# Substitutions in a minibinder against UPF0235 protein DGU45_04640

The binder covers a surface of UPF0235 protein DGU45_04640 formed by helices and neighboring loops, where nonpolar side chains lie among acidic and basic ones.

Target sequence: MSDDAEKPVEFPELKSTPEGIELSVRAIPGASRNSTGEIRQGALVVKVTTAPEKGKANRTICEVLSGTLGIPKSRIRLLRGEQSRRKTFLLMKITSNEVEEALRSHLE

Starting design, an 82-residue minibinder: SLEELVKEWKKQKEKAKELLKEFKEVVKKLGIKDKEVLRLMANIQNQINYGERNPPEKEYVEFVKKERKKYEKILEKLEALQ

In silico complex, binder last:
């Protein structure tokens, strides 16, 4: 039998900075539904229904992250990867431990 | 005003706690194990935690009001399954 309830959960790459927590995201636009919970190569996979039109997918990803993390969108900023599937988002006013706890129920 | 923001902040935190309690009761009563429902309950808890560790913010109040409308519709659907 499994020896504890905290089987290792694969968490996405998190980098602590004075401005907040940097979260690696792998975006999949044009999906059948908005979802998250998969990790690929250190990045949180975020699927969105929005077509890969500039700006719209990024805004939808922020909405997904906002609901998942329980923080307002104003605390979520895209730092890098505007035109890339591999993106980095800054999460403000939240600690790395709080990010991990917020993600725990959404991760496989 | 700041006074109005503080009042609304406290009100929204209490409403989130009440909503989470209602979800827990329905989930237990119906034996719901759906991942999306459990994730919604976790989202409500995350909002409560944010509200507990931060000073009053206008964006938080707007965020939780918007999210609560979505959650309340889902709760109504679950209650209809009884």
């Amino acid at each position: 039998m499994s020896d504890d309830a905290e089987k290792p959960v694969e968490f996405p790459e998190l980098k602590s900075t004075p401005e907040g927590i940097e979260l690696s995201v792998r975006a999949i636009p044009g999906a059948s539904r908005n979802s998250t919970g998969e990790i690929r190569q250190g990045a949180l996979v975020v699927k969105v229904t929005t077509a890969p039109e500039k700006g719209k997918a990024n805004r939808t990803i922020c909405e997904v992250l906002s609901g998942t993390l329980g923080i307002p969108k104003s605390r979520i900023r895209l730092l890098r990867g505007e035109q890339s599937r591999r993106k980095t988002f800054l999460l403000m006013k939240i600690t790395s431990n709080e990010v991990e706890e917020a993600l725990r129920s959404h991760l496989e | 005003s700041l006074e109005e923001l503080v009042k609304e902040w406290k009100k929204q935190k209490e409403k989130a706690k009440e909503l989470l309690k209602e979800f827990k009761e329905v989930v237990k009563k119906l034996g719901i194990k759906d991942k999306e429902v459990l994730r919604l309950m976790a989202n409500i808890q995350n909002q409560i935690n944010y509200g507990e560790r931060n000073p009053p913010e206008k964006e938080y109040v707007e965020f939780v009001k918007k999210e609560r409308k979505k959650y309340e519709k889902i709760l109504e659907k679950l209650e209809a399954l009884q």

All structures and binding changes here are computed, not measured. Each trial alters the working design, the best one so far.

## Trial 1: asparagine 43 to aspartate

Problem: Binder Asn43, in helix 2, hydrogen-bonds to target His106 and the Gly67 backbone. Can aspartate replace it?

Solution: Predicted affinity is far lower, and no reliable pose emerges. Aspartate probably lacks a hydrogen-bond donor that this site needs.

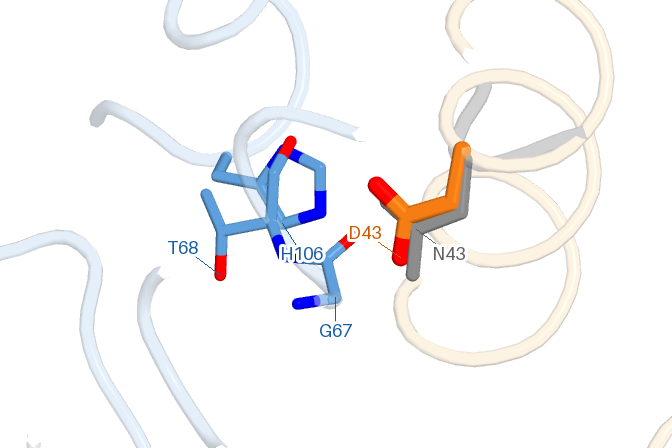
Asparagine 43 (gray) to aspartate (orange), overlaid on the earlier pose, with target Gly67, Thr68 and His106 (blue). These views use one predicted model apiece and draw its polar contacts as dashes; the description keeps to bonds found in a majority of the models.

## Trial 2: tyrosine 50 to serine

Problem: Binder Tyr50, in helix 2, rests against target Ile71 and Pro72 and hydrogen-bonds to Arg75. What does serine do?

Solution: The predicted effect is neutral, so tyrosine stays. Serine bonds to the target's Gly70 backbone, which, with new packing elsewhere, may offset the missing ring.

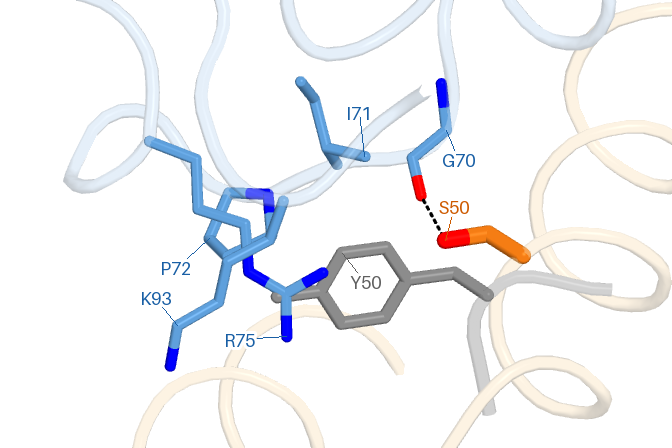
Tyrosine 50 to serine, with target Gly70, Ile71, Pro72 and Arg75.

## Trial 3: glutamate 57 to arginine

Problem: Binder Glu57, in a loop, forms salt bridges with target Arg75 and Lys93. What follows a charge reversal?

Solution: It is predicted to destabilize the complex greatly, leaving the pose uncertain. Repulsion likely replaces both attractions.

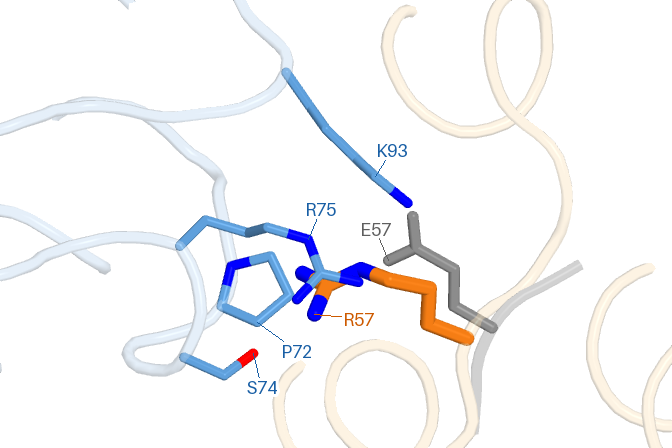
Glutamate 57 to arginine, overlaid on the earlier pose, with target Arg75 and Lys93.

## Trial 4: asparagine 46 to arginine

Problem: Binder Asn46, in helix 2, bonds to the backbone of target Thr68 and Ala102 and touches the Leu69 and Ala102 residues. How does arginine fare?

Solution: It underperforms in silico, with no dependable pose. The long side chain may be too large here.

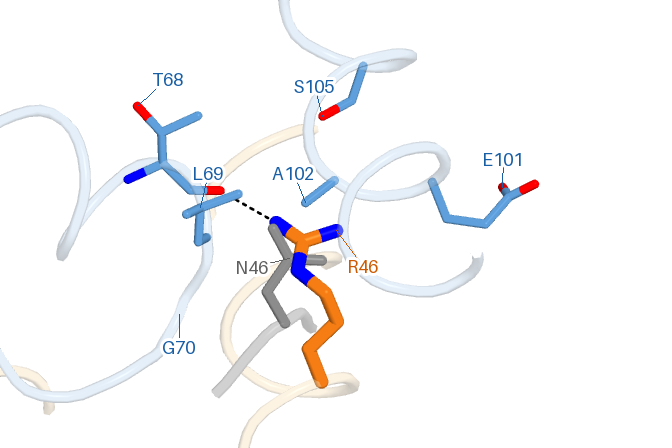
Asparagine 46 to arginine, with target Thr68, Leu69 and Ala102.

## Trial 5: isoleucine 74 to valine

Problem: Binder Ile74, in helix 3, has no lasting target contact. Does valine change anything?

Solution: Predicted affinity is about the same, and isoleucine stays. Valine also makes no persistent contact, which probably explains the tie.

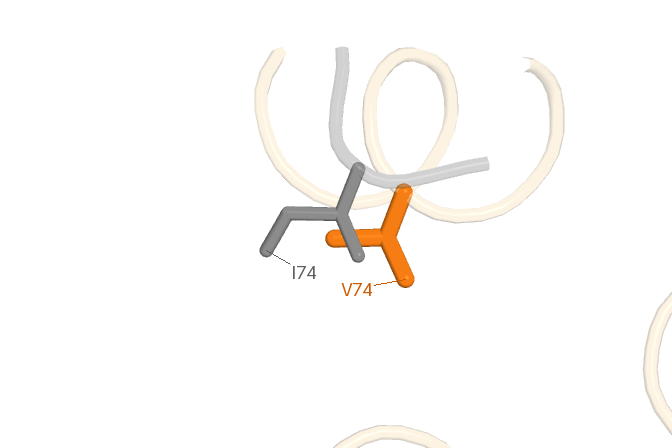
Isoleucine 74 to valine, with no target residue close enough to draw.

## Trial 6: asparagine 46 to histidine

Problem: Binder Asn46 still bonds to the backbone of target Thr68 and Ala102. What about histidine?

Solution: The variant is inferior by the score. Histidine lies against target Gly70, Ile71 and Ile94, while binder Tyr50 loses target Ile71 and Pro72. The ring's bulk seems to shift the interface.

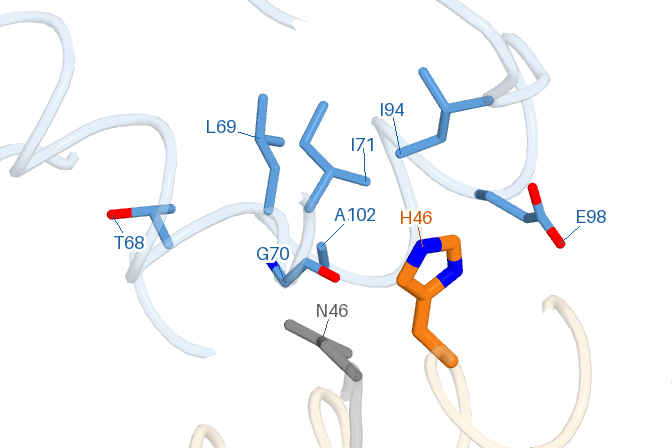
Asparagine 46 to histidine, with target Gly70, Ile71, Ile94 and Ala102.

## Trial 7: phenylalanine 63 to proline

Problem: Binder Phe63, in helix 3, covers target Ser66, Gly70, Ile71 and Pro72. How does proline compare?

Solution: The predicted effect is strongly negative, and the binder cannot be placed reliably. Proline removes a broad nonpolar surface and may also distort the helix.

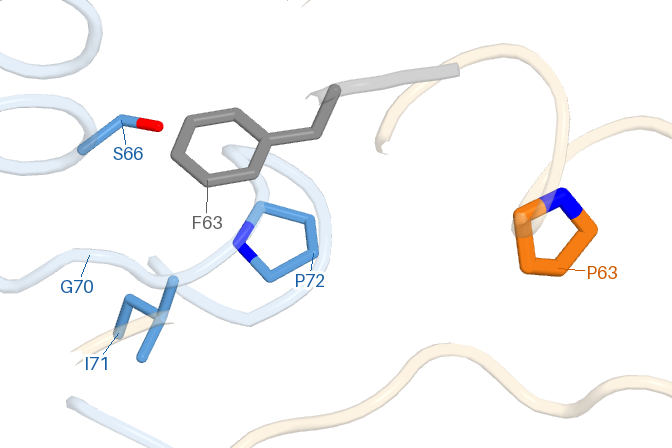
Phenylalanine 63 to proline, overlaid on the earlier pose, with target Ser66, Gly70, Ile71 and Pro72.

## Trial 8: glutamate 59 to arginine

Problem: Binder Glu59, in helix 3, leans on target Pro72. What happens with arginine?

Solution: It underperforms badly in silico and yields no trustworthy pose. Nearby target Lys73 and Arg75 probably repel it.

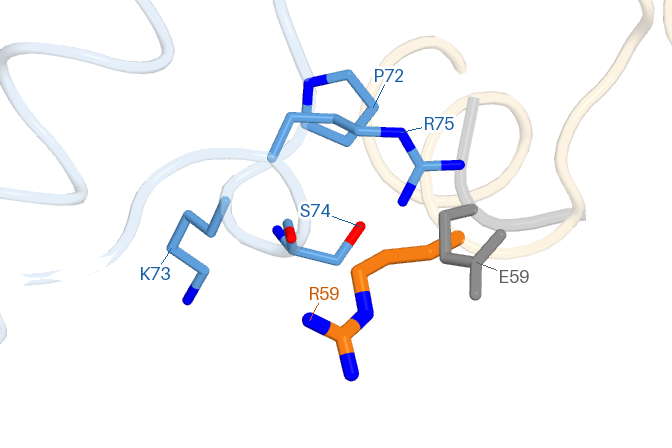
Glutamate 59 to arginine, overlaid on the earlier pose, with target Pro72, Lys73, Ser74 and Arg75.

## Trial 9: tyrosine 50 to glutamine

Problem: Binder Tyr50 contacts target Ile71, Pro72 and Arg75. Can glutamine stand in?

Solution: Predicted affinity is much lower, with the pose unresolved. Since serine is tolerated, losing the ring cannot be the whole reason, and the contacts leave the difference unexplained.

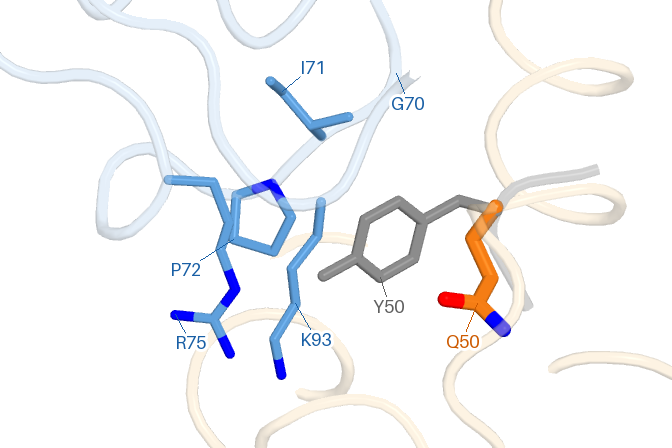
Tyrosine 50 to glutamine, overlaid on the earlier pose, with target Ile71, Pro72 and Arg75.

## Trial 10: arginine 53 to phenylalanine

Problem: Binder Arg53, in helix 2, lies along target Glu98 in a salt bridge. How does phenylalanine do?

Solution: It is far inferior by the score, and no clear pose appears. An uncharged ring is presumably a poor partner for the carboxylate.

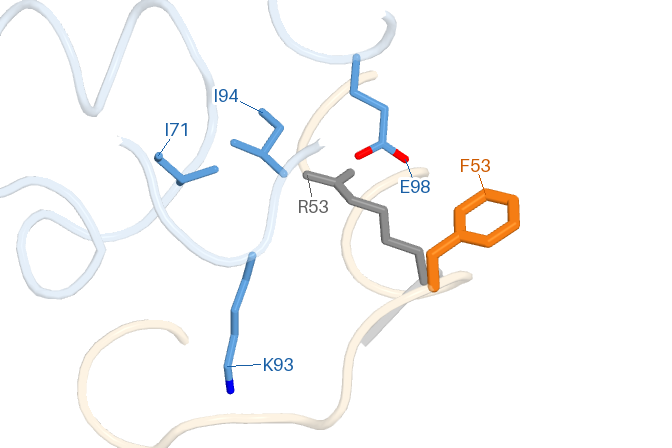
Arginine 53 to phenylalanine, overlaid on the earlier pose, with target Lys93, Ile94 and Glu98.

## Trial 11: alanine 42 to arginine

Problem: Binder Ala42, in helix 2, only grazes target Ser105 and His106. What does arginine do there?

Solution: It is predicted to stabilize the complex greatly, and this becomes the working design. Arginine packs against both residues and bonds to the Ser105 backbone, apparently filling space that alanine leaves open. Binder Tyr50 also trades target Pro72 for Lys93, Ile94 and Glu98.

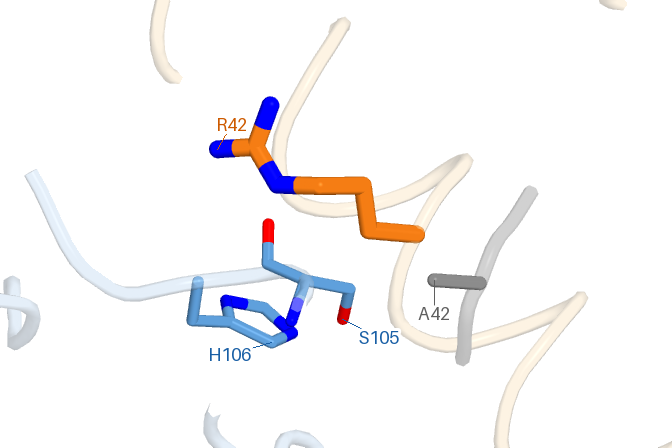
Alanine 42 to arginine, with target Ser105 and His106.

## Trial 12: arginine 53 to histidine

Problem: Binder Arg53 now forms a salt bridge with target Glu101. Can histidine take its role?

Solution: The predicted effect is negative. Histidine merely brushes target Glu98, and the bridge disappears. Like phenylalanine, it probably lacks the reach and charge for this acidic patch.

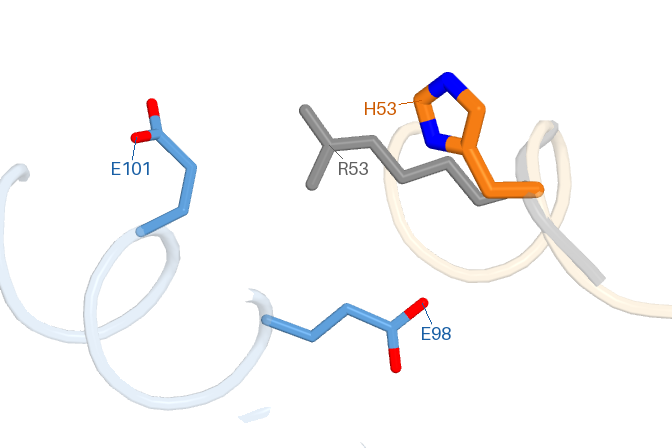
Arginine 53 to histidine, with target Glu98 and Glu101.

## Trial 13: asparagine 46 to proline

Problem: Binder Asn46 now bonds to target Ser105 as well as the Thr68 and Ala102 backbones. How does proline fare?

Solution: It outperforms asparagine in silico and joins Arg42 in the working design. Proline sits against target Ala102 and Ser105. Binder Arg39 gains target Asn34 and Ser35, while binder Arg42 loses its backbone bond. Given the arginine and histidine results, compactness may matter more here than hydrogen bonding.

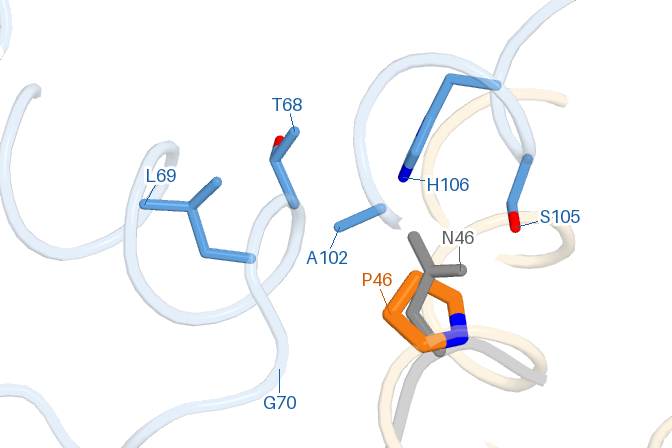
Asparagine 46 to proline, with target Thr68, Ala102 and Ser105.

## Trial 14: arginine 42 to phenylalanine

Problem: Binder Arg42 now lies against target His106 and forms a salt bridge with Glu108. What does phenylalanine offer?

Solution: Predicted affinity is far lower. The ring touches only target Ser105, and binder Arg39 loses target Asn34 and Ser35. Bulk alone seems insufficient without arginine's reach and charge.

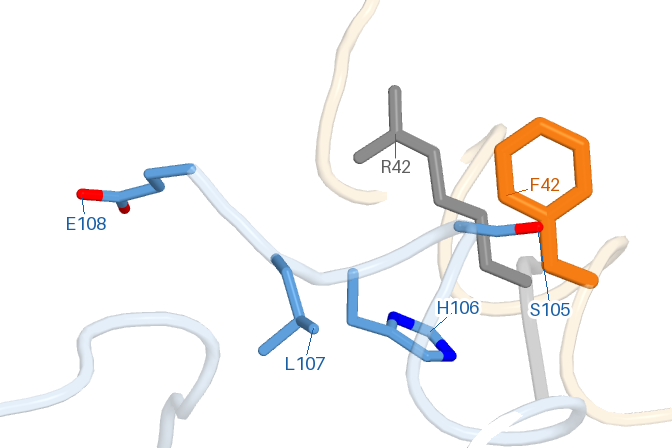
Arginine 42 to phenylalanine, with target Ser105, His106 and Glu108.

## Trial 15: arginine 39 to aspartate

Problem: Binder Arg39, in helix 2, bonds to the target's Asn34 backbone and packs against Asn34, Ser35 and Val64. What changes with aspartate?

Solution: The variant is much inferior by the score. Aspartate bonds to the target's Thr36 backbone but is likely too short to preserve the packing. Binder Arg42 also stops packing against target Glu108.

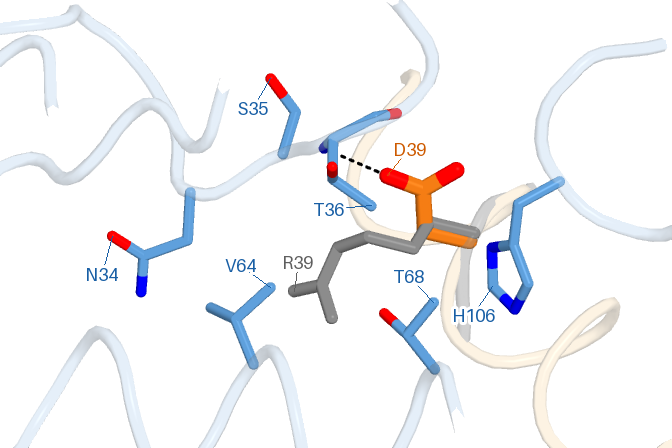
Arginine 39 to aspartate, with target Asn34, Ser35, Thr36 and Val64.

## Trial 16: asparagine 54 to tyrosine

Problem: Binder Asn54, in a loop, hydrogen-bonds to target Glu98. How does tyrosine compare?

Solution: The predicted effect is strongly negative. Tyrosine finds no lasting contact, and binder Arg53 switches from target Glu101 to Glu98. The small amide may help hold this region in place.

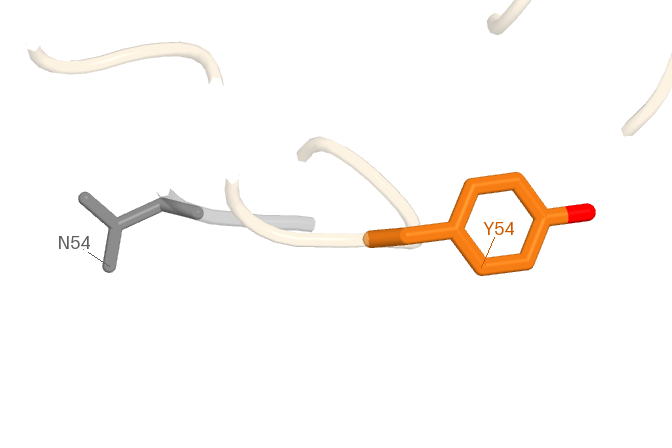
Asparagine 54 to tyrosine, with the old binder overlaid on the new pose and no target residue close enough to draw.

## The final design

The best design carries alanine 42 to arginine and asparagine 46 to proline. It far outperforms the start in silico, with a confidently predicted interface.

Final sequence: SLEELVKEWKKQKEKAKELLKEFKEVVKKLGIKDKEVLRLMRNIQPQINYGERNPPEKEYVEFVKKERKKYEKILEKLEALQ

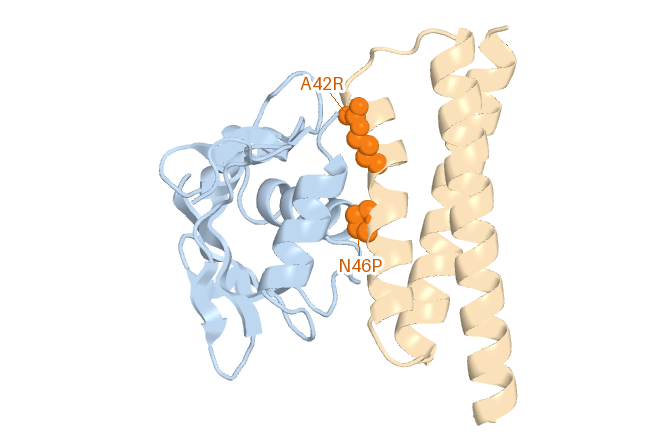
The final complex, with the target pale blue, the binder pale orange and the substituted side chains as orange spheres.

## What this target wants

The predictions favor long, positive binder side chains at 39, 42 and 53: Arg39 against target Asn34, Ser35 and Val64, Arg42 paired with target Glu108, and Arg53 with target Glu101. Opposite target Arg75, they favor glutamates at binder 57 and 59.

They also favor compact Pro46 against target Ala102 and Ser105, and the amides Asn43 and Asn54 bonding to target His106 and Glu98, respectively. Binder Phe63 and Tyr50 cover the area around target Ile71, although serine at 50 ties in the starting design.

The binder changes they disfavor are charge reversal at 39, 57 or 59, aspartate at 43, bulk at 46 or 54, phenylalanine at 42, aromatic rings at 53, glutamine at 50 and proline at 63.